# Nanobody swaps against a Bacillales DUF4279 protein

The target is a DUF4279 domain-containing protein from Bacillales.

Target sequence: MEKPTTNIRSYFCVFGDNFPLDEFTQKIAITPTETRTKGALYTIGKTQHESYTSSWTYEIDDQRTSDPTLQINELIDIFTNKVNIINHFKKKYKLQCKIAVILVFPETSGLFINQKLIKFAYDTDSEYDIDIYRDEI

Starting nanobody, numbered sequentially rather than by an antibody scheme: EVQLVESGGGLVQPGGSLRLSCTASGMKPGFLGMGWYRQAPGNQRELAATISSNGGTNYADSVKGRFTISRDKNTVYLQMNSLKPEDTAVYYCHLLYHYPMIGPVDYWGQGTQVTVSS

In silico complex, binder last:
């Protein structure tokens, strides 16, 4: 049985201490895959974790490709026309952004960050957070 | 809440076989890897076999060629053949999962005893 299996996950995250999550969701018109509220408790593993900040996360559906470059480009395309909204909230509420990529080797295709991805990160003052895991996890 | 449910341990004679299984319940897709570590009395816990989310496998040298790890969705299996007394240990299921804004989180099973003796 052949099914698409990704060895990559990627998500865009906006976060900060004073983050109006519902207002942001309404204005950006994108439903997040997860939000967390500063100070709220979440069960992770066998422990509860208190969120140190509020966060708004959109993780792209990873079932369509195993190519990290294609997945990240699809993720960013969702937000390309939203840069002004993102930056308005970032400035007003002192938020930060990141583009996270989780890679599980031994994929050898590499990761190509093209000028579109560089421009989006520059325009939103976002950082790439790339976690790489080998087969010996 | 994520839970690991293990089965398949027991007592077996040298040269025998056992199959361990471990099912991760309560988790979303996107785990990084699963596998087994083992701990014999007086020793530190050591890797026996792991399988990553992309299907890559890793084995301790002492079990290569005798143990085979495989995965079906959220369940991981360890087929242990040609068992030796030195394989006697508690085998712990392990899961590594990435949580947004937190990073990697380890989950461990309760352990299942494998005893290889005449």
């Amino acid at each position: 049985m052949e099914k698409p299996t990704t060895n990559i996950r990627s998500y865009f995250c906006v976060f900060g201490d004073n983050f109006p999550l519902d207002e942001f969701t309404q204005k950006i018109a994108i439903t997040p895959t997860e939000t967390r509220t500063k100070g709220a408790l979440y069960t992770i593993g066998k422990t509860q974790h208190e969120s140190y900040t509020s966060s708004w996360t959109y993780e792209i559906d990873d079932q369509r490709t195993s190519d990290p470059t294609l997945q990240i480009n699809e993720l960013i395309d969702i937000f390309t026309n939203k840069v002004n909204i993102i930056n308005h909230f970032k400035k007003k509420y002192k938020l930060q952004c990141k583009i996270a990529v989780i890679l599980v080797f031994p994929e050898t295709s590499g990761l190509f960050i093209n000028q579109k991805l560089i421009k989006f990160a520059y325009d939103t003052d976002s950082e790439y957070d790339i976690d790489i895991y080998r087969d010996e996890i | 809440e994520v839970q690991l449910v293990e089965s398949g341990g027991g007592l077996v004679q040298p040269g025998g076989s056992l199959r361990l299984s471990c099912t991760a319940s309560g988790m979303k897709p996107g785990f990084l890897g699963m596998g087994w570590y083992r701990q014999a009395p007086g020793n530190q816990r050591e890797l026996a076999a792991t399988i990553s989310s992309n299907g890559g496998t890793n084995y301790a040298d002492s079990v290569k060629g005798r143990f085979t790890i495989s995965r079906d969705k959220n369940t991981v299996y360890l087929q242990m053949n040609s068992l030796k007394p030195e394989d006697t240990a508690v085998y712990y299921c392990h899961l590594l999962y990435h949580y947004p804004m937190i990073g990697p989180v380890d989950y461990w099973g309760q352990g299942t005893q494998v005893t290889v003796s005449s």

All structures and outcomes here are computed rather than measured, so experiments might show different effects on binding.

## The loops facing target Val104 and Tyr133

What does S52K/I102K do? Binder Ser52 in CDR2 grazes target Val104, Asp135 and Ile137, while binder Ile102 in CDR3 rests against target Arg36 and Ile44.

Result: The mutant is inferior by the score, so the starting design remains the parent sequence. No reliable binding arrangement emerges. A lysine beside target Arg36 may be repelled, but either swap could be responsible.

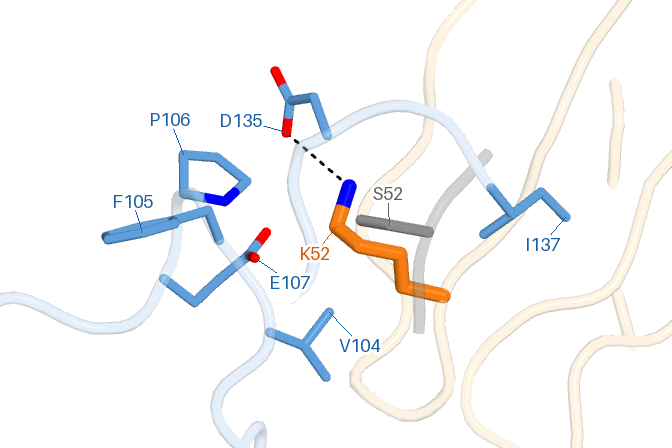
S52K near target Val104, Asp135 and Ile137, with the old side chain gray, the new one orange and target residues blue. Dashes in these pictures mark polar contacts in a single prediction; the description keeps to bonds found in a majority of the models.

How does L32P fare? Binder Leu32 in CDR1 lies against target Tyr133.

Result: By the score, it is inferior to the parent sequence and is dropped. Its placement on the target is uncertain. Proline probably gives up leucine's hydrophobic contact with the ring and may distort the loop.

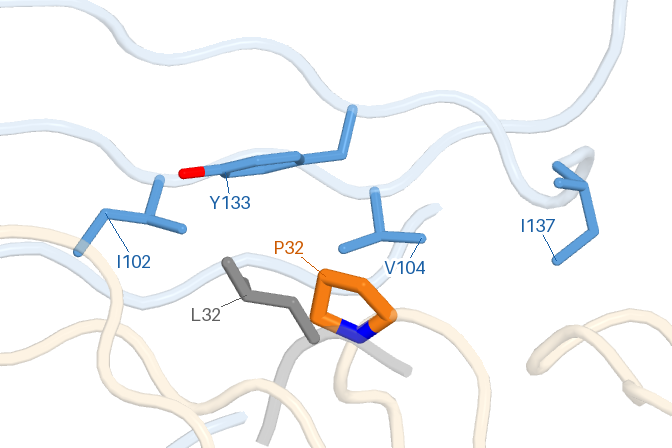
L32P beside target Ile102, Val104, Tyr133 and Ile137.

What happens with N54R/M101I? Binder Asn54 in CDR2 touches target Asn7 and Val104 and hydrogen-bonds to the backbone of Val104 and Phe105. Binder Met101 in CDR3 contacts target Cys13 and Phe15.

Result: This pair is inferior by the score, and the parent sequence stays. The new contacts cannot be assigned reliably. Arginine may be too bulky so near the target backbone, or branched isoleucine may lack methionine's reach.

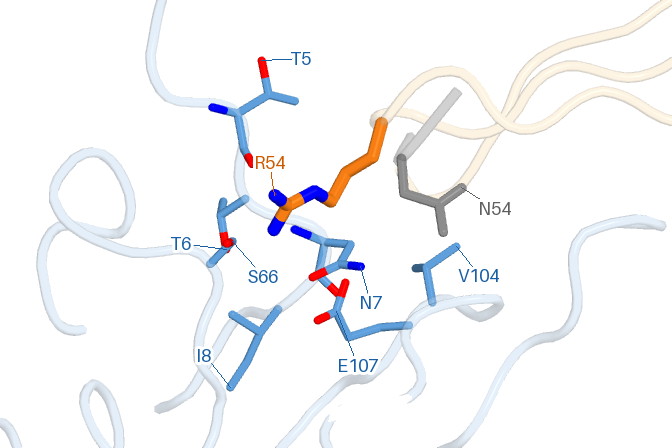
N54R laid onto the parent sequence's pose, near target Thr5, Asn7 and Val104.

## CDR3 beside target Arg9 and Tyr11

What is the effect of N54S/H98Y? Binder Asn54 bonds to the backbone of target Val104 and Phe105. Binder His98 in CDR3 touches target Ile102 and hydrogen-bonds to Tyr11 and, through its own backbone, to Arg9.

Result: The mutant is superior by the score and becomes the parent sequence. Ser54 trades asparagine's bonds for a backbone-to-backbone hydrogen bond with target Thr5, and sits against Val104 and Pro106. Tyr98 keeps histidine's contacts and adds packing against target Arg9 and Tyr11. The larger ring may cover these strand residues better while serine lets CDR2 settle, though neither swap can be credited alone.

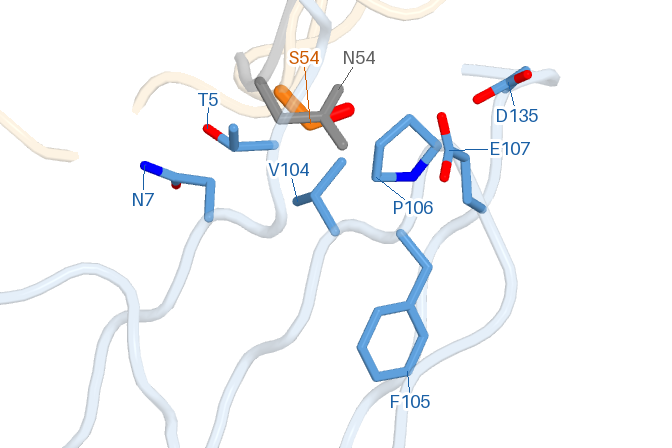
N54S among target Thr5, Asn7, Val104 and Pro106.

How does Y98Q/P104D compare? Binder Tyr98 lies against target Arg9, Tyr11 and Ile102, and binder Pro104, also in CDR3, only brushes target Tyr133.

Result: It is far inferior by the score, and neither swap is kept. The complex is not predicted with confidence. Glutamine probably loses the ring's broad packing, and aspartate may loosen the loop or place a charge unfavorably.

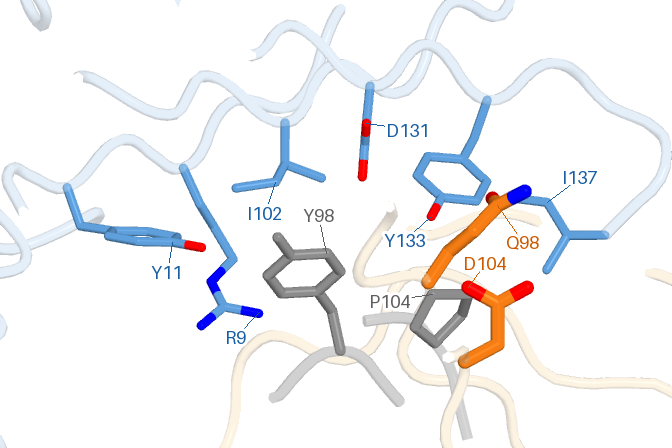
Y98Q/P104D laid onto the parent sequence's pose, with target Arg9, Tyr11, Ile102 and Tyr133.

## The CDR1 and CDR2 contacts

What does P29R/G56N do? Binder Pro29 in CDR1 has no consistent contact with the target, and binder Gly56 in CDR2 skims target Pro4 and Asp135.

Result: Superior by the score, this mutant is the new parent sequence. Arg29 lies along target Arg9, Glu59 and Asp62, forming a salt bridge with Glu59 and a hydrogen bond to its backbone. Binder Gly30 gains a backbone hydrogen bond to target Asp62, and Asn56 meets target Pro106, while Ser54 loses its bond to target Thr5 and its packing against Val104. A positive side chain reaching an acidic patch is the likeliest explanation, although the swaps are not separated.

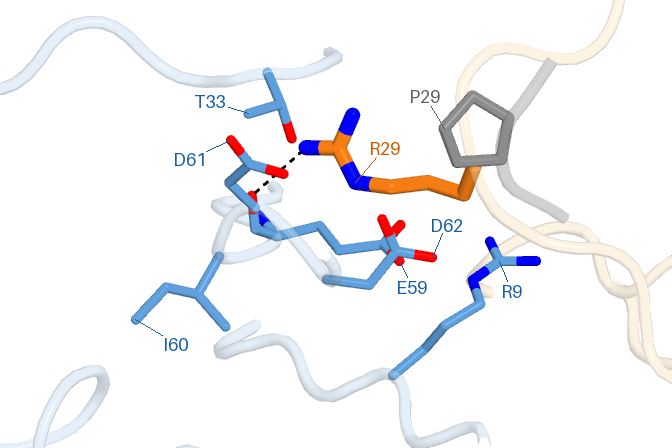
P29R with target Arg9, Glu59, Ile60 and Asp62.

What follows from S54A? Binder Ser54 now makes only glancing contact with target Asn7, Val104 and Pro106.

Result: The mutant is superior by the score, and the swap joins the parent sequence. Ala54 recovers the backbone bond with target Thr5 and the packing against Val104, though binder Pro104 loses its packing with target Tyr133. A backbone bond needs no hydroxyl, and a methyl group probably suits the nonpolar valine better.

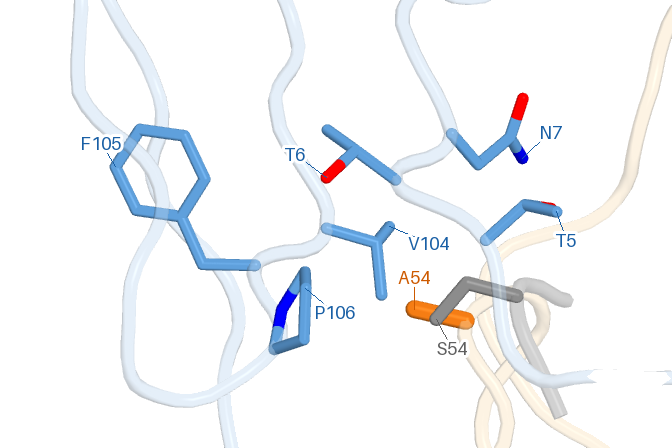
S54A next to target Thr5, Asn7, Val104 and Pro106.

## Around target Val104 and Ile137

How does S52Y/L96W fare? Binder Ser52 lightly touches target Val104, Arg134 and Ile137, and binder Leu96 in CDR3 rests against target Ile137.

Result: By the score it is far inferior, so the parent sequence stands. Tyr52 reaches target Phe105, and Trp96 meets target Val104 and Tyr133. However, binder Leu32 loses its packing with target Tyr133, and binder Arg29 and Gly30 lose their contacts with target Asp62. The large rings may win their contacts by crowding CDR1 out of place.

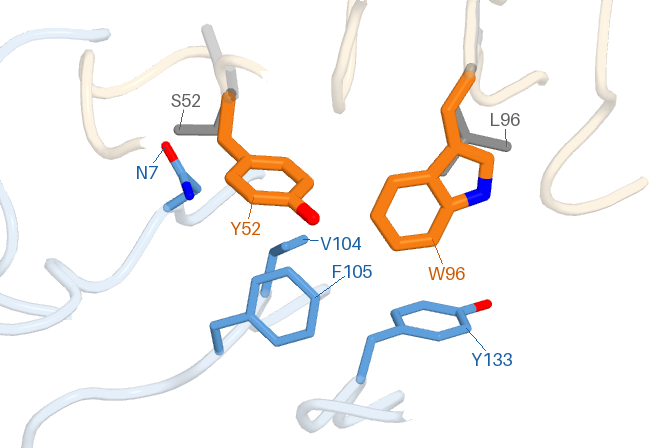
S52Y/L96W with the old binder laid onto the new pose, near target Asn7, Val104, Phe105 and Tyr133.

What happens when A54N/Y98H restores two starting residues? Binder Ala54 bonds to the backbone of target Thr5 and touches Val104, while binder Tyr98 engages target Arg9, Tyr11 and Ile102.

Result: The mutant is far inferior by the score and is set aside. Asn54 loses the Thr5 bond but hydrogen-bonds with target Asn7, Arg64, Val104 and Asp135. His98 keeps the backbone bond to target Arg9 and the Ile102 contact, but loses the Arg9 packing and its hold on Tyr11. The new polar bonds may not repay the cost of shedding water, and the smaller ring probably fits less well.

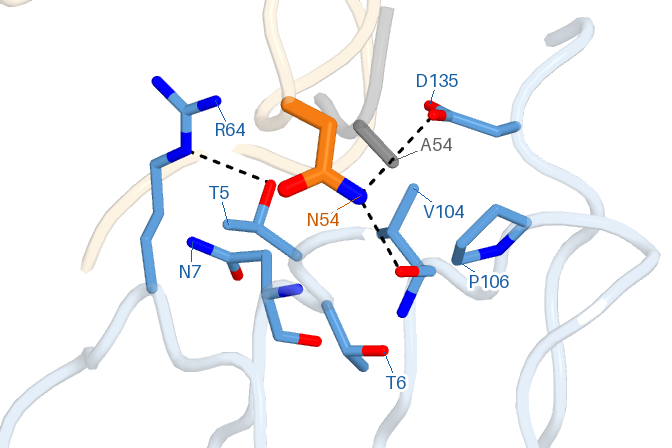
A54N among target Thr5, Asn7, Arg64, Val104 and Asp135.

What is the effect of G33E/P104M? Binder Gly33 in CDR1 and Pro104 in CDR3 have only marginal contact with target Ile137 and Tyr133, respectively.

Result: This pair is far inferior by the score, leaving the parent sequence unchanged. The nanobody docks differently, with Glu33 grazing target Phe15 and Gln96. Met104 lies against target Phe15 and Ser55, and its backbone bonds to Arg36. The earlier arrangement may lack room for glutamate or depend on proline's stiffness.

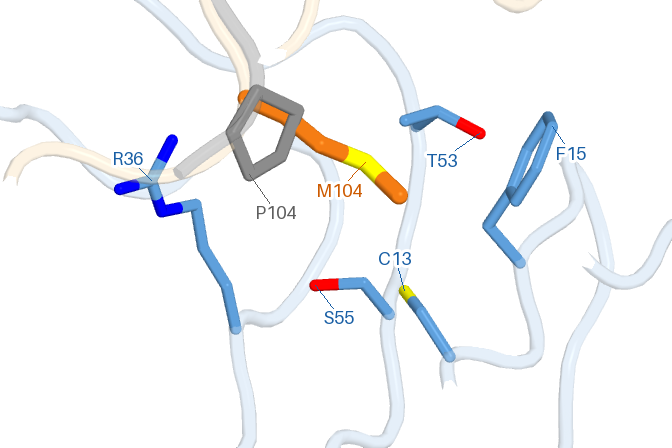
P104M with the old binder laid onto the new pose, near target Phe15, Arg36 and Ser55.

## CDR1 and CDR3 on the target's strands

How does R29H/Y98R compare? Binder Arg29 forms a salt bridge with target Glu59 and bonds to the backbone of Glu59 and Ile60. Binder Tyr98 covers target Arg9, Tyr11 and Ile102.

Result: Far inferior by the score, the mutant is discarded. It has no dependable modelled position. Histidine, shorter and mostly neutral, is unlikely to keep the salt bridge, and Arg98 may be repelled by target Arg9.

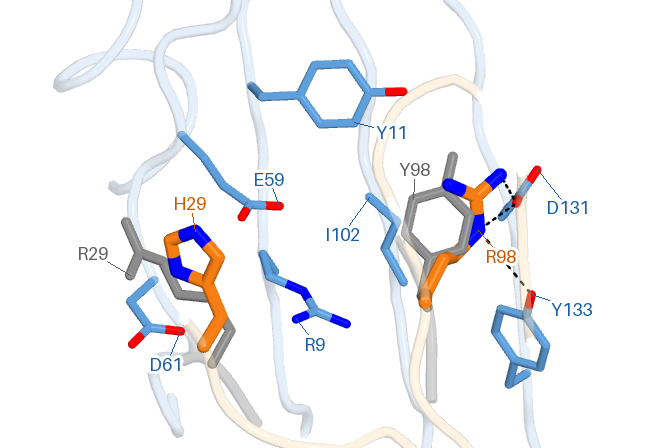
R29H/Y98R with target Arg9, Tyr11, Glu59 and Ile102.

What does L32F do? Binder Leu32 still sits against target Tyr133.

Result: The mutant is far inferior by the score, so leucine stays. The prediction leaves its contacts unresolved. Since proline also fares poorly here, the site seems to need leucine's shape as well as its hydrophobicity.

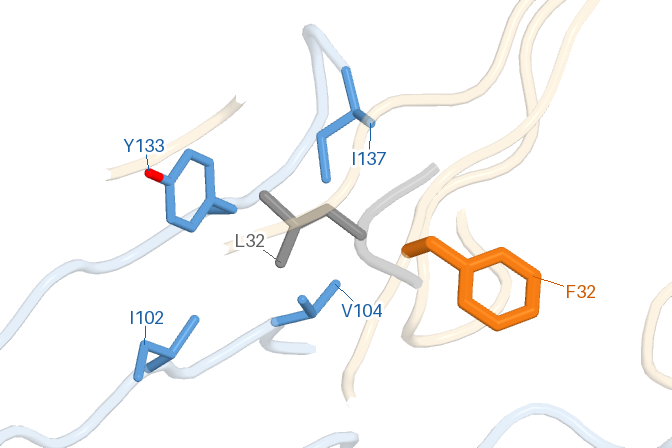
L32F laid onto the parent sequence's pose, beside target Ile102, Val104, Tyr133 and Ile137.

What follows from P100M? Binder Pro100 in CDR3 nestles against target Tyr11 and Thr57, and its backbone hydrogen-bonds to target Arg36.

Result: By the score, this mutant is far inferior, and proline is retained. No trustworthy complex is predicted. Proline probably holds a turn that presents the neighboring side chains, which long, flexible methionine would do less well.

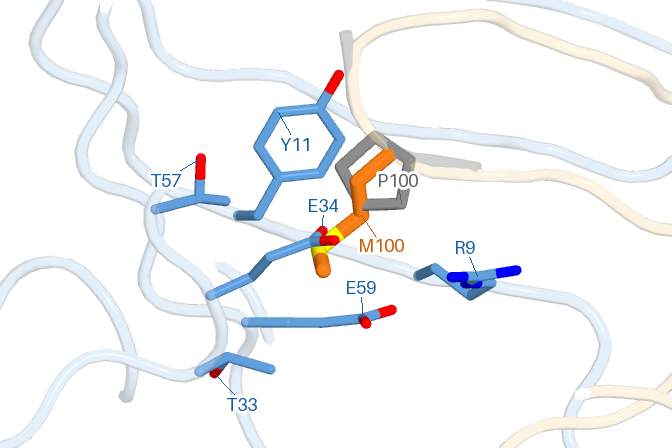
P100M near target Arg9, Tyr11, Thr57 and Glu59.

## CDR2 and the base of CDR3

How does A54N/N56G fare? Binder Ala54 contacts target Thr5 and Val104, while binder Asn56 now only skims target Phe105, Pro106, Arg134 and Asp135.

Result: It is inferior by the score, and the parent sequence is kept. Asn54 hydrogen-bonds with target Thr5, Arg64, Val104 and Asp135, and Gly56 brushes target Pro4 and Asp135. Binder Arg29 loses its bond to target Ile60 and its packing with Asp62. The local contacts do not explain the decline, though a changed CDR2 fit may disturb CDR1.

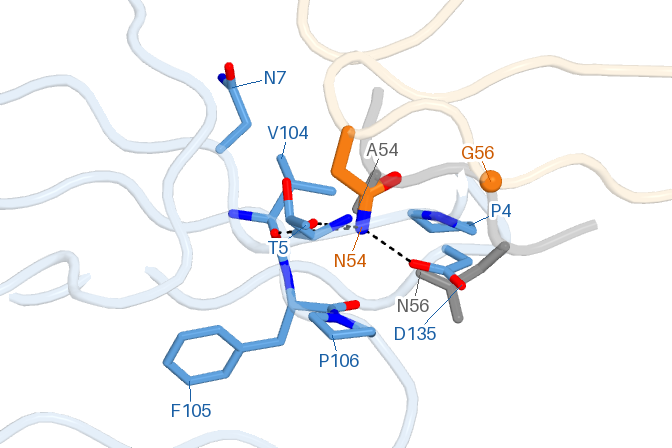
A54N/N56G with target Pro4, Thr5, Val104, Pro106 and Asp135.

What happens with Y97S/Y98R? In the binder's CDR3, Tyr97 just reaches target Arg9, while Tyr98 lies against target Arg9, Tyr11 and Ile102.

Result: The mutant is far inferior by the score and is not carried forward. Arg98 forms a salt bridge with target Asp131, but the nanobody shifts and Tyr98's contacts vanish. Binder Arg29 also loses its packing with target Arg9 and Glu59 and its bond to the Glu59 backbone. The new charge pair apparently cannot offset these losses, and removing Tyr97 may contribute.

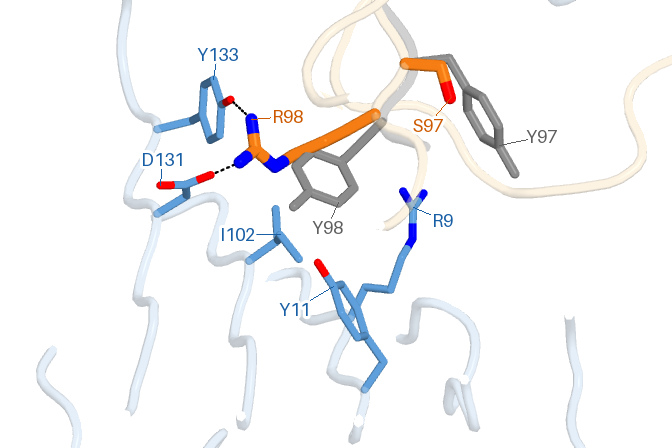
Y97S/Y98R near target Arg9, Tyr11, Ile102 and Asp131.

## The whole interface

The best design comes from the S54A mutant and carries P29R/N54A/G56N/H98Y relative to the start. It is far superior to the starting nanobody by the score, and its interface is predicted with confidence.

Final sequence: EVQLVESGGGLVQPGGSLRLSCTASGMKRGFLGMGWYRQAPGNQRELAATISSAGNTNYADSVKGRFTISRDKNTVYLQMNSLKPEDTAVYYCHLLYYYPMIGPVDYWGQGTQVTVSS

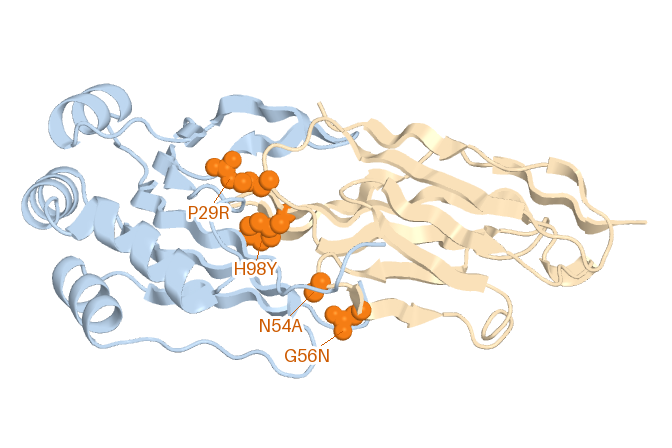
The final complex, with the target pale blue, the binder pale orange and side chains that differ from the start as orange spheres.

What does this target want from a binder? The predictions favor a tyrosine at binder position 98, spanning target Arg9, Tyr11 and Ile102, and an arginine at 29, reaching target Glu59 and Asp62. Both arrive with other swaps, so their roles are inferred from contacts. At binder position 54 they favor a small nonpolar residue that meets target Val104 while its backbone pairs with Thr5. The case for binder Asn56 is less clear.

The favored designs also keep binder Leu32 against target Tyr133 and binder Pro100 against target Tyr11 and Thr57. Around these, CDR3 supplies hydrophobic contacts: Leu96 with target Ile137, Met101 with target Cys13 and Phe15, and Tyr99, Ile102 and Val105 with target Ile44.

The predictions disfavor proline or phenylalanine at binder position 32 and methionine at 100. Paired swaps also argue, less directly, against bulk at 52, 54 or 96, new charges at 33, 102 or 104, and replacing Tyr98. Extra hydrogen bonds or a new salt bridge are not enough to improve predicted binding in mutants that lose established CDR1 or CDR3 contacts.